Nanobody variants against a bacterial PadR-family regulator

The target is a bacterial transcription regulator PadR N-terminal domain-containing protein.

Target sequence: MLPIERLQKSNTIENLWIYILALLKKRKIYAWEIPAVIEQELGFKPGKITPYRVLYRLEKVGFVKSEIKERRRIYQITEKGQKELKKAKKFYQVVIKWLEN

Starting nanobody (numbered sequentially, not by an antibody scheme): QVQLVESGGGSVQAGGSLRLSCAASGKISSLVDYGWFRQAPGKEREGVAALLIRDGFTYYADSVKGRFTVSLDNAKNTVYLQMNSLKPEDTALYYCAAVTEPGDGDFDENDFDYWGQGTQVTVSA

In silico complex, binder last:
Amino acid sequence: MLPIERLQKSNTIENLWIYILALLKKRKIYAWEIPAVIEQELGFKPGKITPYRVLYRLEKVGFVKSEIKERRRIYQITEKGQKELKKAKKFYQVVIKWLEN
Amino acid sequence: QVQLVESGGGSVQAGGSLRLSCAASGKISSLVDYGWFRQAPGKEREGVAALLIRDGFTYYADSVKGRFTVSLDNAKNTVYLQMNSLKPEDTALYYCAAVTEPGDGDFDENDFDYWGQGTQVTVSA
């Protein structure tokens, strides 16, 4: 695996919570839609069940919430989740500065 | 604790069907996921299908997609694996697995804490 490929994997597949929060900030999304939405809007294929593992953990800490609507589970970001997403964005800004001269 | 007991294994000719059952008992209200795994002679155990209870999402390995269906009967606390269009390559010991607190894996056997004893499926040409 080339170093750039490892970086991409670690920042997408293995760090999916950031992108799930970003997608949910735009709109509510049904659980069944999540893998397709990630692939369509972000351009990478998520893991087999990983998006649902991440959703479970995000809800447990209060960054997202869900309810049953039309017999399907739908997710939305919370205020706490939006604040956490802002922290992640600021962190990436810092990382970019480290790479600049 | 959670106990899982598989049943429904047997011998069948290629093209046939079998339905495996996994009866769950014990502290089952805390279960979040079920999985079906299989191990063929001389091979490593592999994931076949998963059911994420809360979201109702099902996953299937490419080798069985379109032929196998996982389902849950909440009233009986029993997970089923309907296996259609069986092939000799499906011959394996099939295991039911479950978990109360999922790990960081992506449908890996190490993500599951509770396992049944396995039920043999044999598919003859």

All structures and effects below come from comparing computed models, and none is measured.

Mutant 1. F57I is expected to strengthen the complex with the target. In the binder's CDR2, Phe57 rests against target Tyr52 alone, whereas Ile57 also reaches target Trp32. The branched side chain probably fits these two aromatic rings better than a flat ring does. The swap is kept.

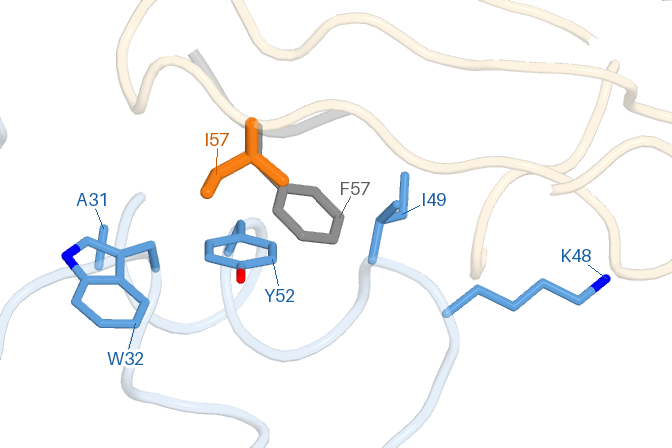
F57I near target Trp32 and Tyr52, with the old side chain gray, the new one orange and target residues blue. Only one of the repeated predictions is pictured each time, with dashes for its possible hydrogen bonds; the description keeps to bonds found in a majority of the models.

Mutant 2. The complex bearing L52K, E101Y and G103D is likely far looser than with the running best, and no reliable pose emerges. Before the swaps, binder Leu52 lies against target Ile49 and Tyr52, binder Glu101 bonds with target Tyr56 and Lys60, and binder Gly103 grazes target Arg53 and Arg57. A charge in a hydrophobic contact, a lost salt bridge or a stiffer CDR3 could each be responsible. None of the swaps is kept.

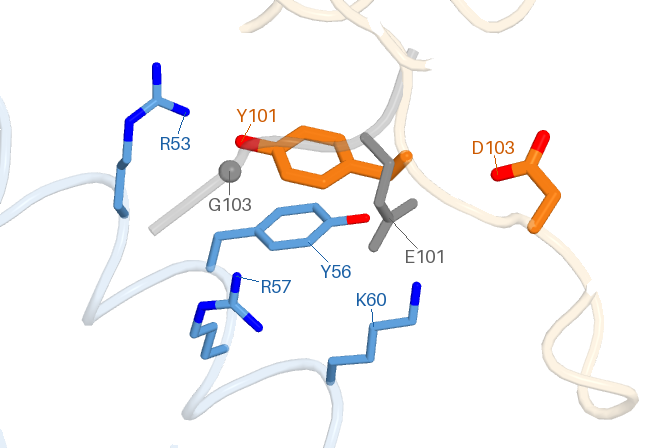
E101Y and G103D laid onto the earlier pose, near target Arg53, Tyr56, Arg57 and Lys60.

Mutant 3. Built from the running best, the D55S, G56R mutant is predicted to be the stronger binder. Binder Ser55 still touches target Tyr52 but gives up the aspartate's contacts with target Ala31, Arg73 and Tyr75, including a salt bridge. Binder Arg56, where glycine had no steady partner, lies along target Ile68 and hydrogen-bonds to the backbone of target Arg71. That added reach may outweigh both the losses and the nearby positive charge of target Arg73, though neither swap is tested alone. Both carry forward.

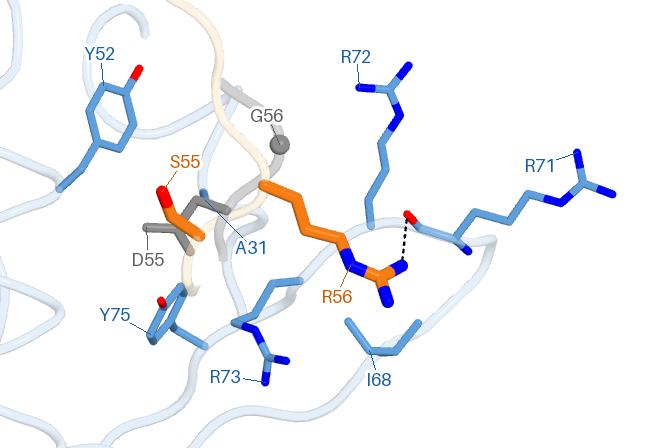
D55S and G56R near target Tyr52, Ile68, Arg71 and Arg73.

Mutant 4. The predicted interface for D33E, R54W and S55Q is far worse than that of the running best. The swaps alter binder Asp33, which pairs with target Arg53; binder Arg54, which bonds to target Glu59, Ser66 and Arg73; and binder Ser55, beside target Tyr52. All three side chains grow, but the mutant cannot be placed reliably, so the cause is unclear. It is dropped.

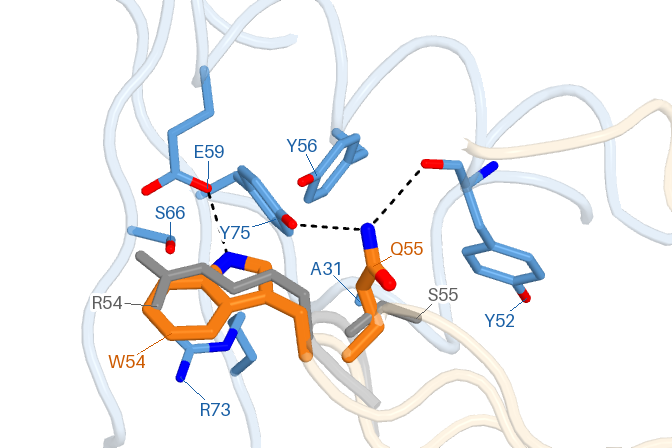
R54W and S55Q near target Tyr52, Tyr56, Glu59 and Arg73.

Mutant 5. R54W alone is expected to weaken the complex. Binder Trp54 keeps the arginine's packing against target Tyr56 and Arg73, but the salt bridge to target Glu59 gives way to packing and a hydrogen bond, and the bond to target Ser66 disappears. Binder Ser55 also loses touch with target Tyr52. In this setting, the ring apparently does not repay those losses, and the binder keeps Arg54.

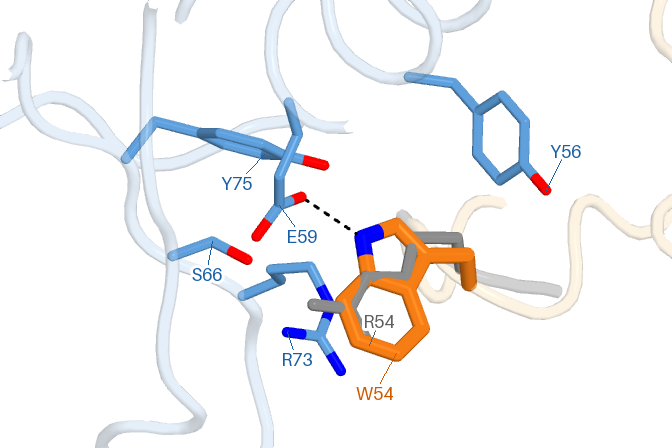
R54W near target Tyr56, Glu59, Ser66 and Arg73.

Mutant 6. With R54W and F112Y, the complex is likely much looser than with the running best. Binder Phe112 in CDR3 only brushes target Arg53. Since the drop exceeds that for R54W alone, the added hydroxyl seems costly here, but there is no dependable pose to show why. Both swaps are discarded.

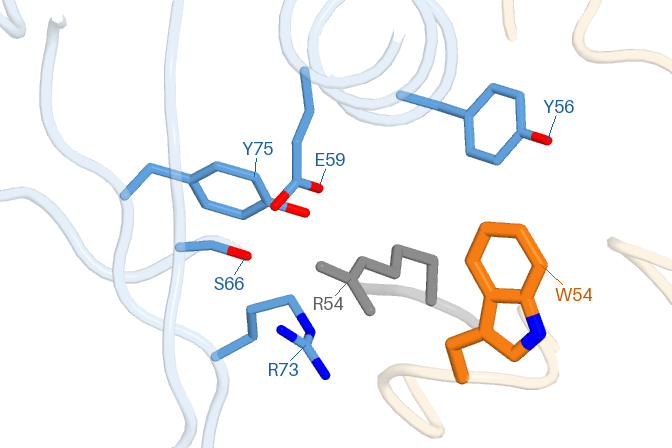
R54W laid onto the earlier pose, near target Tyr56, Glu59 and Arg73.

Mutant 7. The D33E, G103Y mutant is predicted to bind far more weakly than the running best. One swap lengthens the binder acid that pairs with target Arg53. The other puts a bulky ring on binder Gly103, whose backbone bonds to target Arg57. Either could upset the fit to these arginines, but the pose is too uncertain to tell. Neither is kept.

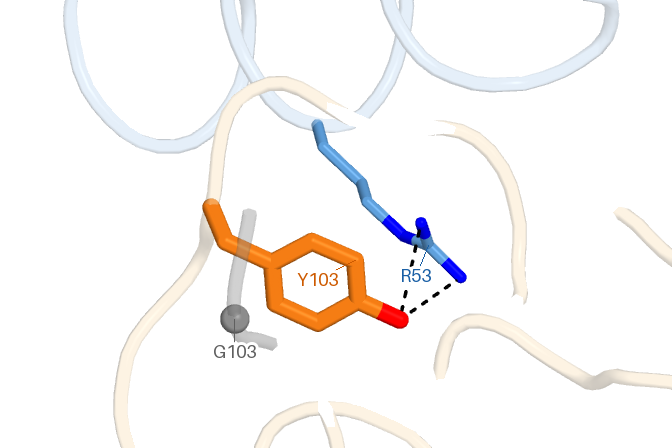
G103Y near target Arg53.

Mutant 8. The reversal I57F is expected to weaken the complex. Binder Ile57 now nestles against target Ala31, Trp32 and Tyr52, while phenylalanine reaches only the tyrosine. This agrees with mutant 1 and suggests that shape matters more than size here. Isoleucine stays.

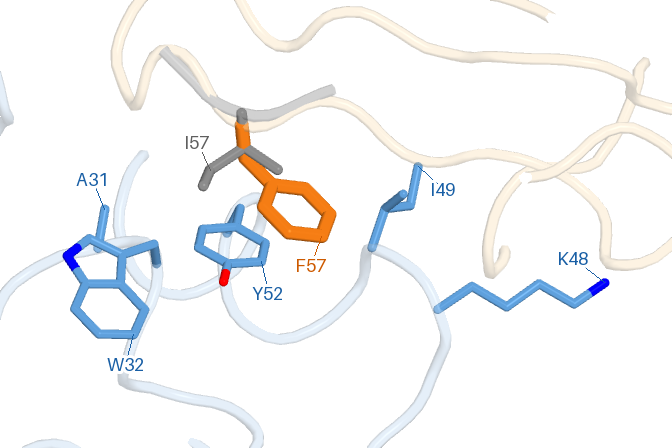
I57F near target Ala31, Trp32 and Tyr52.

Mutant 9. The predicted interface for S55Y, Y59F and F107I is far worse than that of the running best. Binder Tyr55 gains contacts with target Ala31, Arg73 and Tyr75, binder Phe59 adds target Tyr52, and binder Ile107 still meets target Ile49. However, binder Arg54 loses its backbone bond to target Arg73, and binder Arg56 lets go of target Ile68 and Arg71. The large new ring may displace its CDR2 neighbors, though the swaps are not separated. All are dropped.

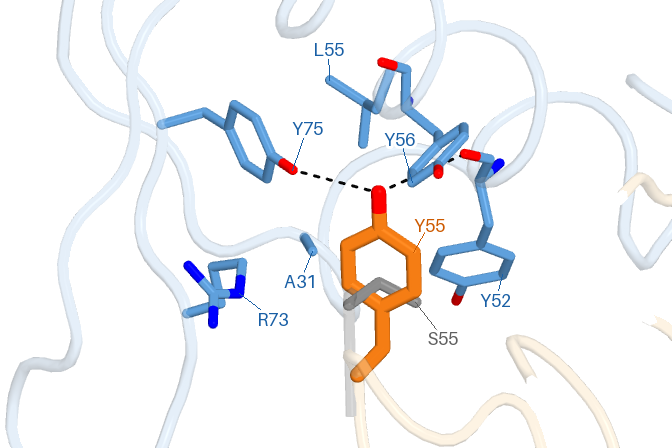
S55Y near target Ala31, Tyr52, Arg73 and Tyr75.

Mutant 10. The complex bearing V32T, R54K and S55D is likely far looser than with the running best. Binder Asp55 regains its bonds to target Arg73 and Tyr75, and binder Lys54 still pairs with target Glu59 but loses target Tyr56 and Ser66. Binder Thr32 only skims target Tyr56, where valine packed. Binder Arg56 also leaves target Ile68, and binder Ile57 leaves target Ala31 and Trp32. The polar gains apparently cannot replace this packing, and the running best stands.

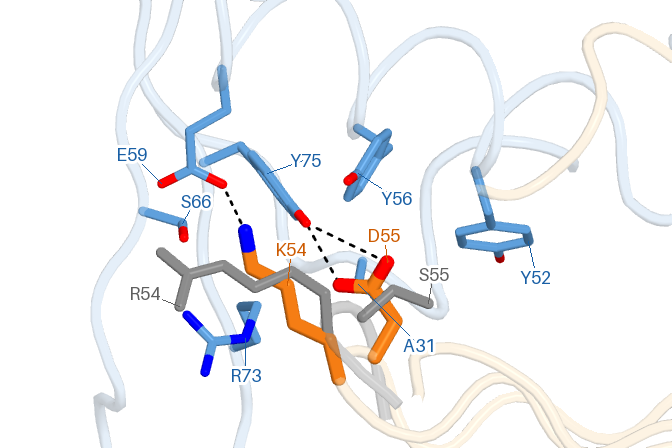
R54K and S55D near target Tyr56, Glu59, Arg73 and Tyr75.

Mutant 11. Made from the running best, the S55L, E101Q mutant is predicted to be much the weaker binder. Binder Leu55 adds packing against target Arg73 and Tyr75, but neutral binder Gln101 cannot keep the salt bridge to target Lys60. Binder Val32 and Arg54 also slip off target Tyr56, and binder Leu52 off target Ile49. The lost charge or the shifted fit may be to blame. Neither swap is kept.

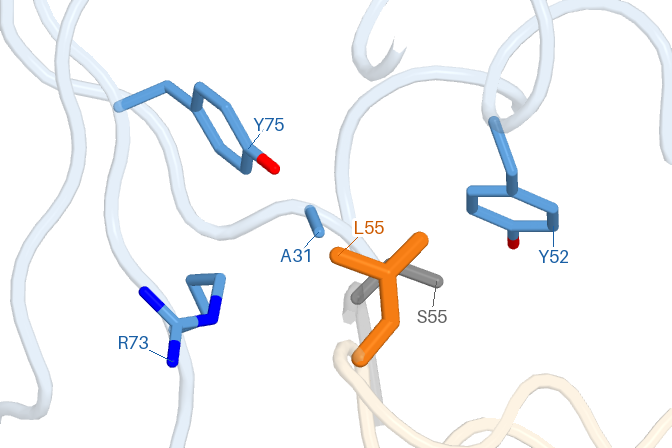
S55L near target Tyr52, Arg73 and Tyr75.

Mutant 12. The predicted interface for I28P, R54W and S55Q is better than that of the running best. Binder Trp54 meets target Tyr56, Glu59 and Arg73 as in mutant 5. Binder Gln55 keeps serine's contact with target Tyr52, adds a hydrogen bond to its backbone and reaches target Tyr56. Because R54W alone is unfavorable, its companions appear to make the difference. Glutamine offers the visible explanation, but binder Pro28, which like isoleucine has no steady target contact, could help by shaping CDR1. All three carry forward.

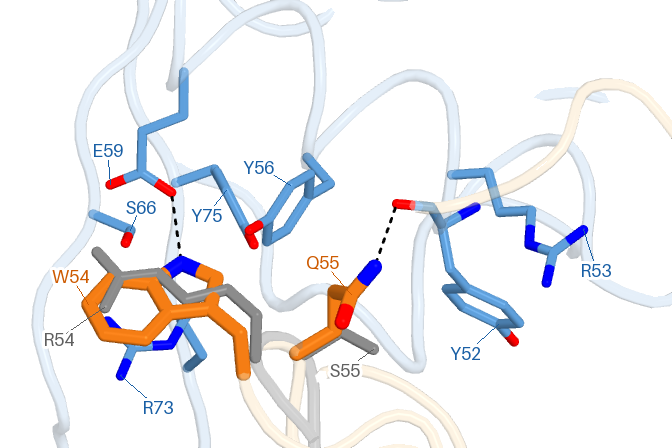
R54W and S55Q near target Tyr52, Tyr56, Glu59 and Arg73.

Mutant 13. D33E alone is expected to weaken the complex greatly. Binder Asp33 in CDR1 forms a salt bridge with target Arg53, and with glutamate no trustworthy pose remains. The charge is unchanged, so the extra methylene presumably suits the site poorly. Aspartate stays.

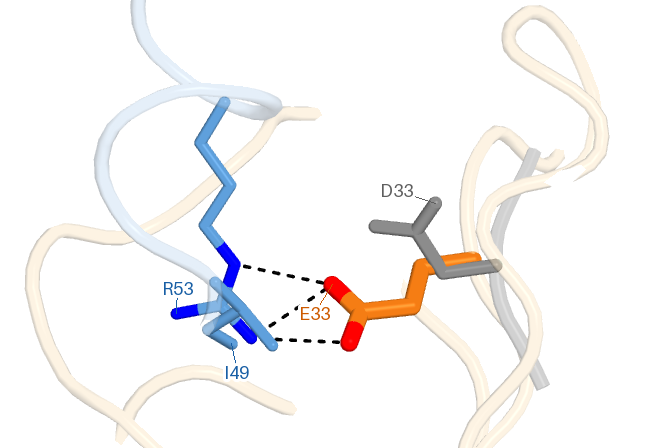
D33E near target Ile49 and Arg53.

Mutant 14. With V32I and D108S, the complex is likely about as tight as with the running best. Binder Ile32 presses against target Tyr56, which valine now only grazes, but binder Gln55 loses contact with that ring, perhaps cancelling the gain. Binder position 108 has no steady target partner either way. The running best is unchanged.

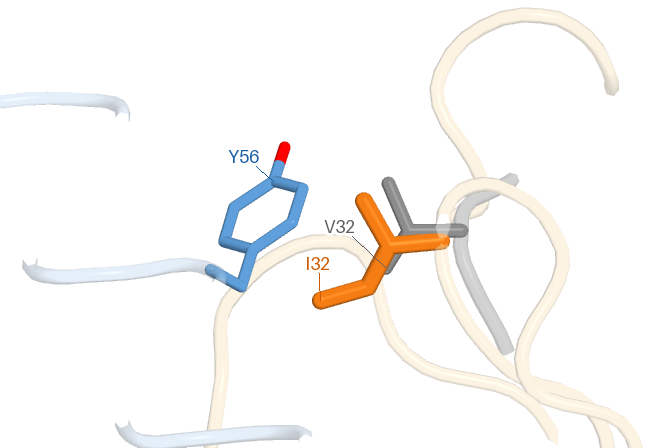
V32I near target Tyr56.

Mutant 15. The V32I, D33E, T100D mutant is predicted to bind more weakly than the running best. Here binder Glu33 holds the salt bridge to target Arg53, binder Ile32 again takes over from Gln55 against target Tyr56, and binder position 100 stays without steady contact. Binder Glu101 loses its bridge to target Lys60. The companion swaps seem to soften the cost of D33E, but none is kept.

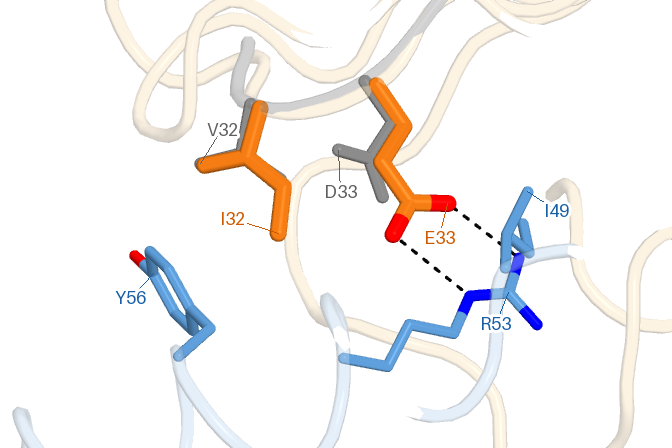
D33E and V32I near target Ile49, Arg53 and Tyr56.

Mutant 16. The predicted interface for I57L is worse than that of the running best. Like isoleucine, binder Leu57 touches target Ala31, Trp32 and Tyr52, while binder Gln55 trades target Tyr56 for target Ala31 and Tyr75. These contacts do not clearly explain the decline. The swap is dropped.

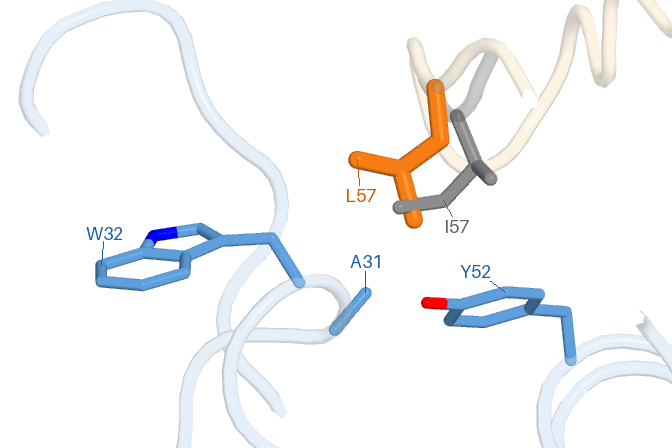
I57L near target Ala31, Trp32 and Tyr52.

The best design overall is mutant 12, which carries I28P, R54W, D55Q, G56R and F57I relative to the start. It is predicted to bind far better than the starting nanobody, and its interface is modelled with confidence.

Final sequence: QVQLVESGGGSVQAGGSLRLSCAASGKPSSLVDYGWFRQAPGKEREGVAALLIWQRITYYADSVKGRFTVSLDNAKNTVYLQMNSLKPEDTALYYCAAVTEPGDGDFDENDFDYWGQGTQVTVSA

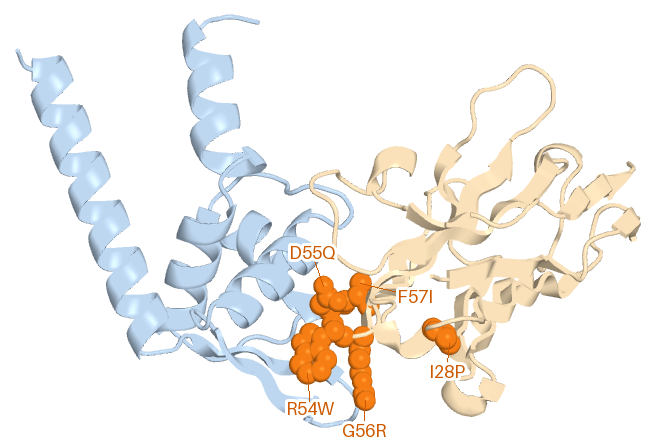
The final complex, with the target pale blue, the binder pale orange and side chains that differ from the start as orange spheres.

Against this target, the predictions favor a closely packed CDR2. Binder position 57 prefers isoleucine to phenylalanine or leucine against target Ala31, Trp32 and Tyr52, and a long arginine at binder position 56 reaches target Ile68 and the Arg71 backbone. Binder Trp54 and Gln55 cover target Tyr52, Tyr56, Glu59 and Arg73, and are favored as a set with Pro28. Hydrophobic or aromatic side chains at binder positions 52, 59 and 107 gather around target Ile49.

The favored design also meets the target's basic residues with acids: binder Asp33 and Asp111 pair with target Arg53, binder Asp104 with target Arg57, and binder Glu101 with target Lys60. Binder Asp106 bonds to the target backbone from Lys48 to Thr50. Of these acids, only Asp33 is tested alone, and the shorter side chain is preferred.

The predictions argue against glutamate at binder position 33 and against R54W on its own. Less certainly, since the evidence comes from combined swaps, they disfavor charging binder Leu52, neutralizing Glu101, enlarging Gly103, or gaining contacts at binder position 55 at its neighbors' expense.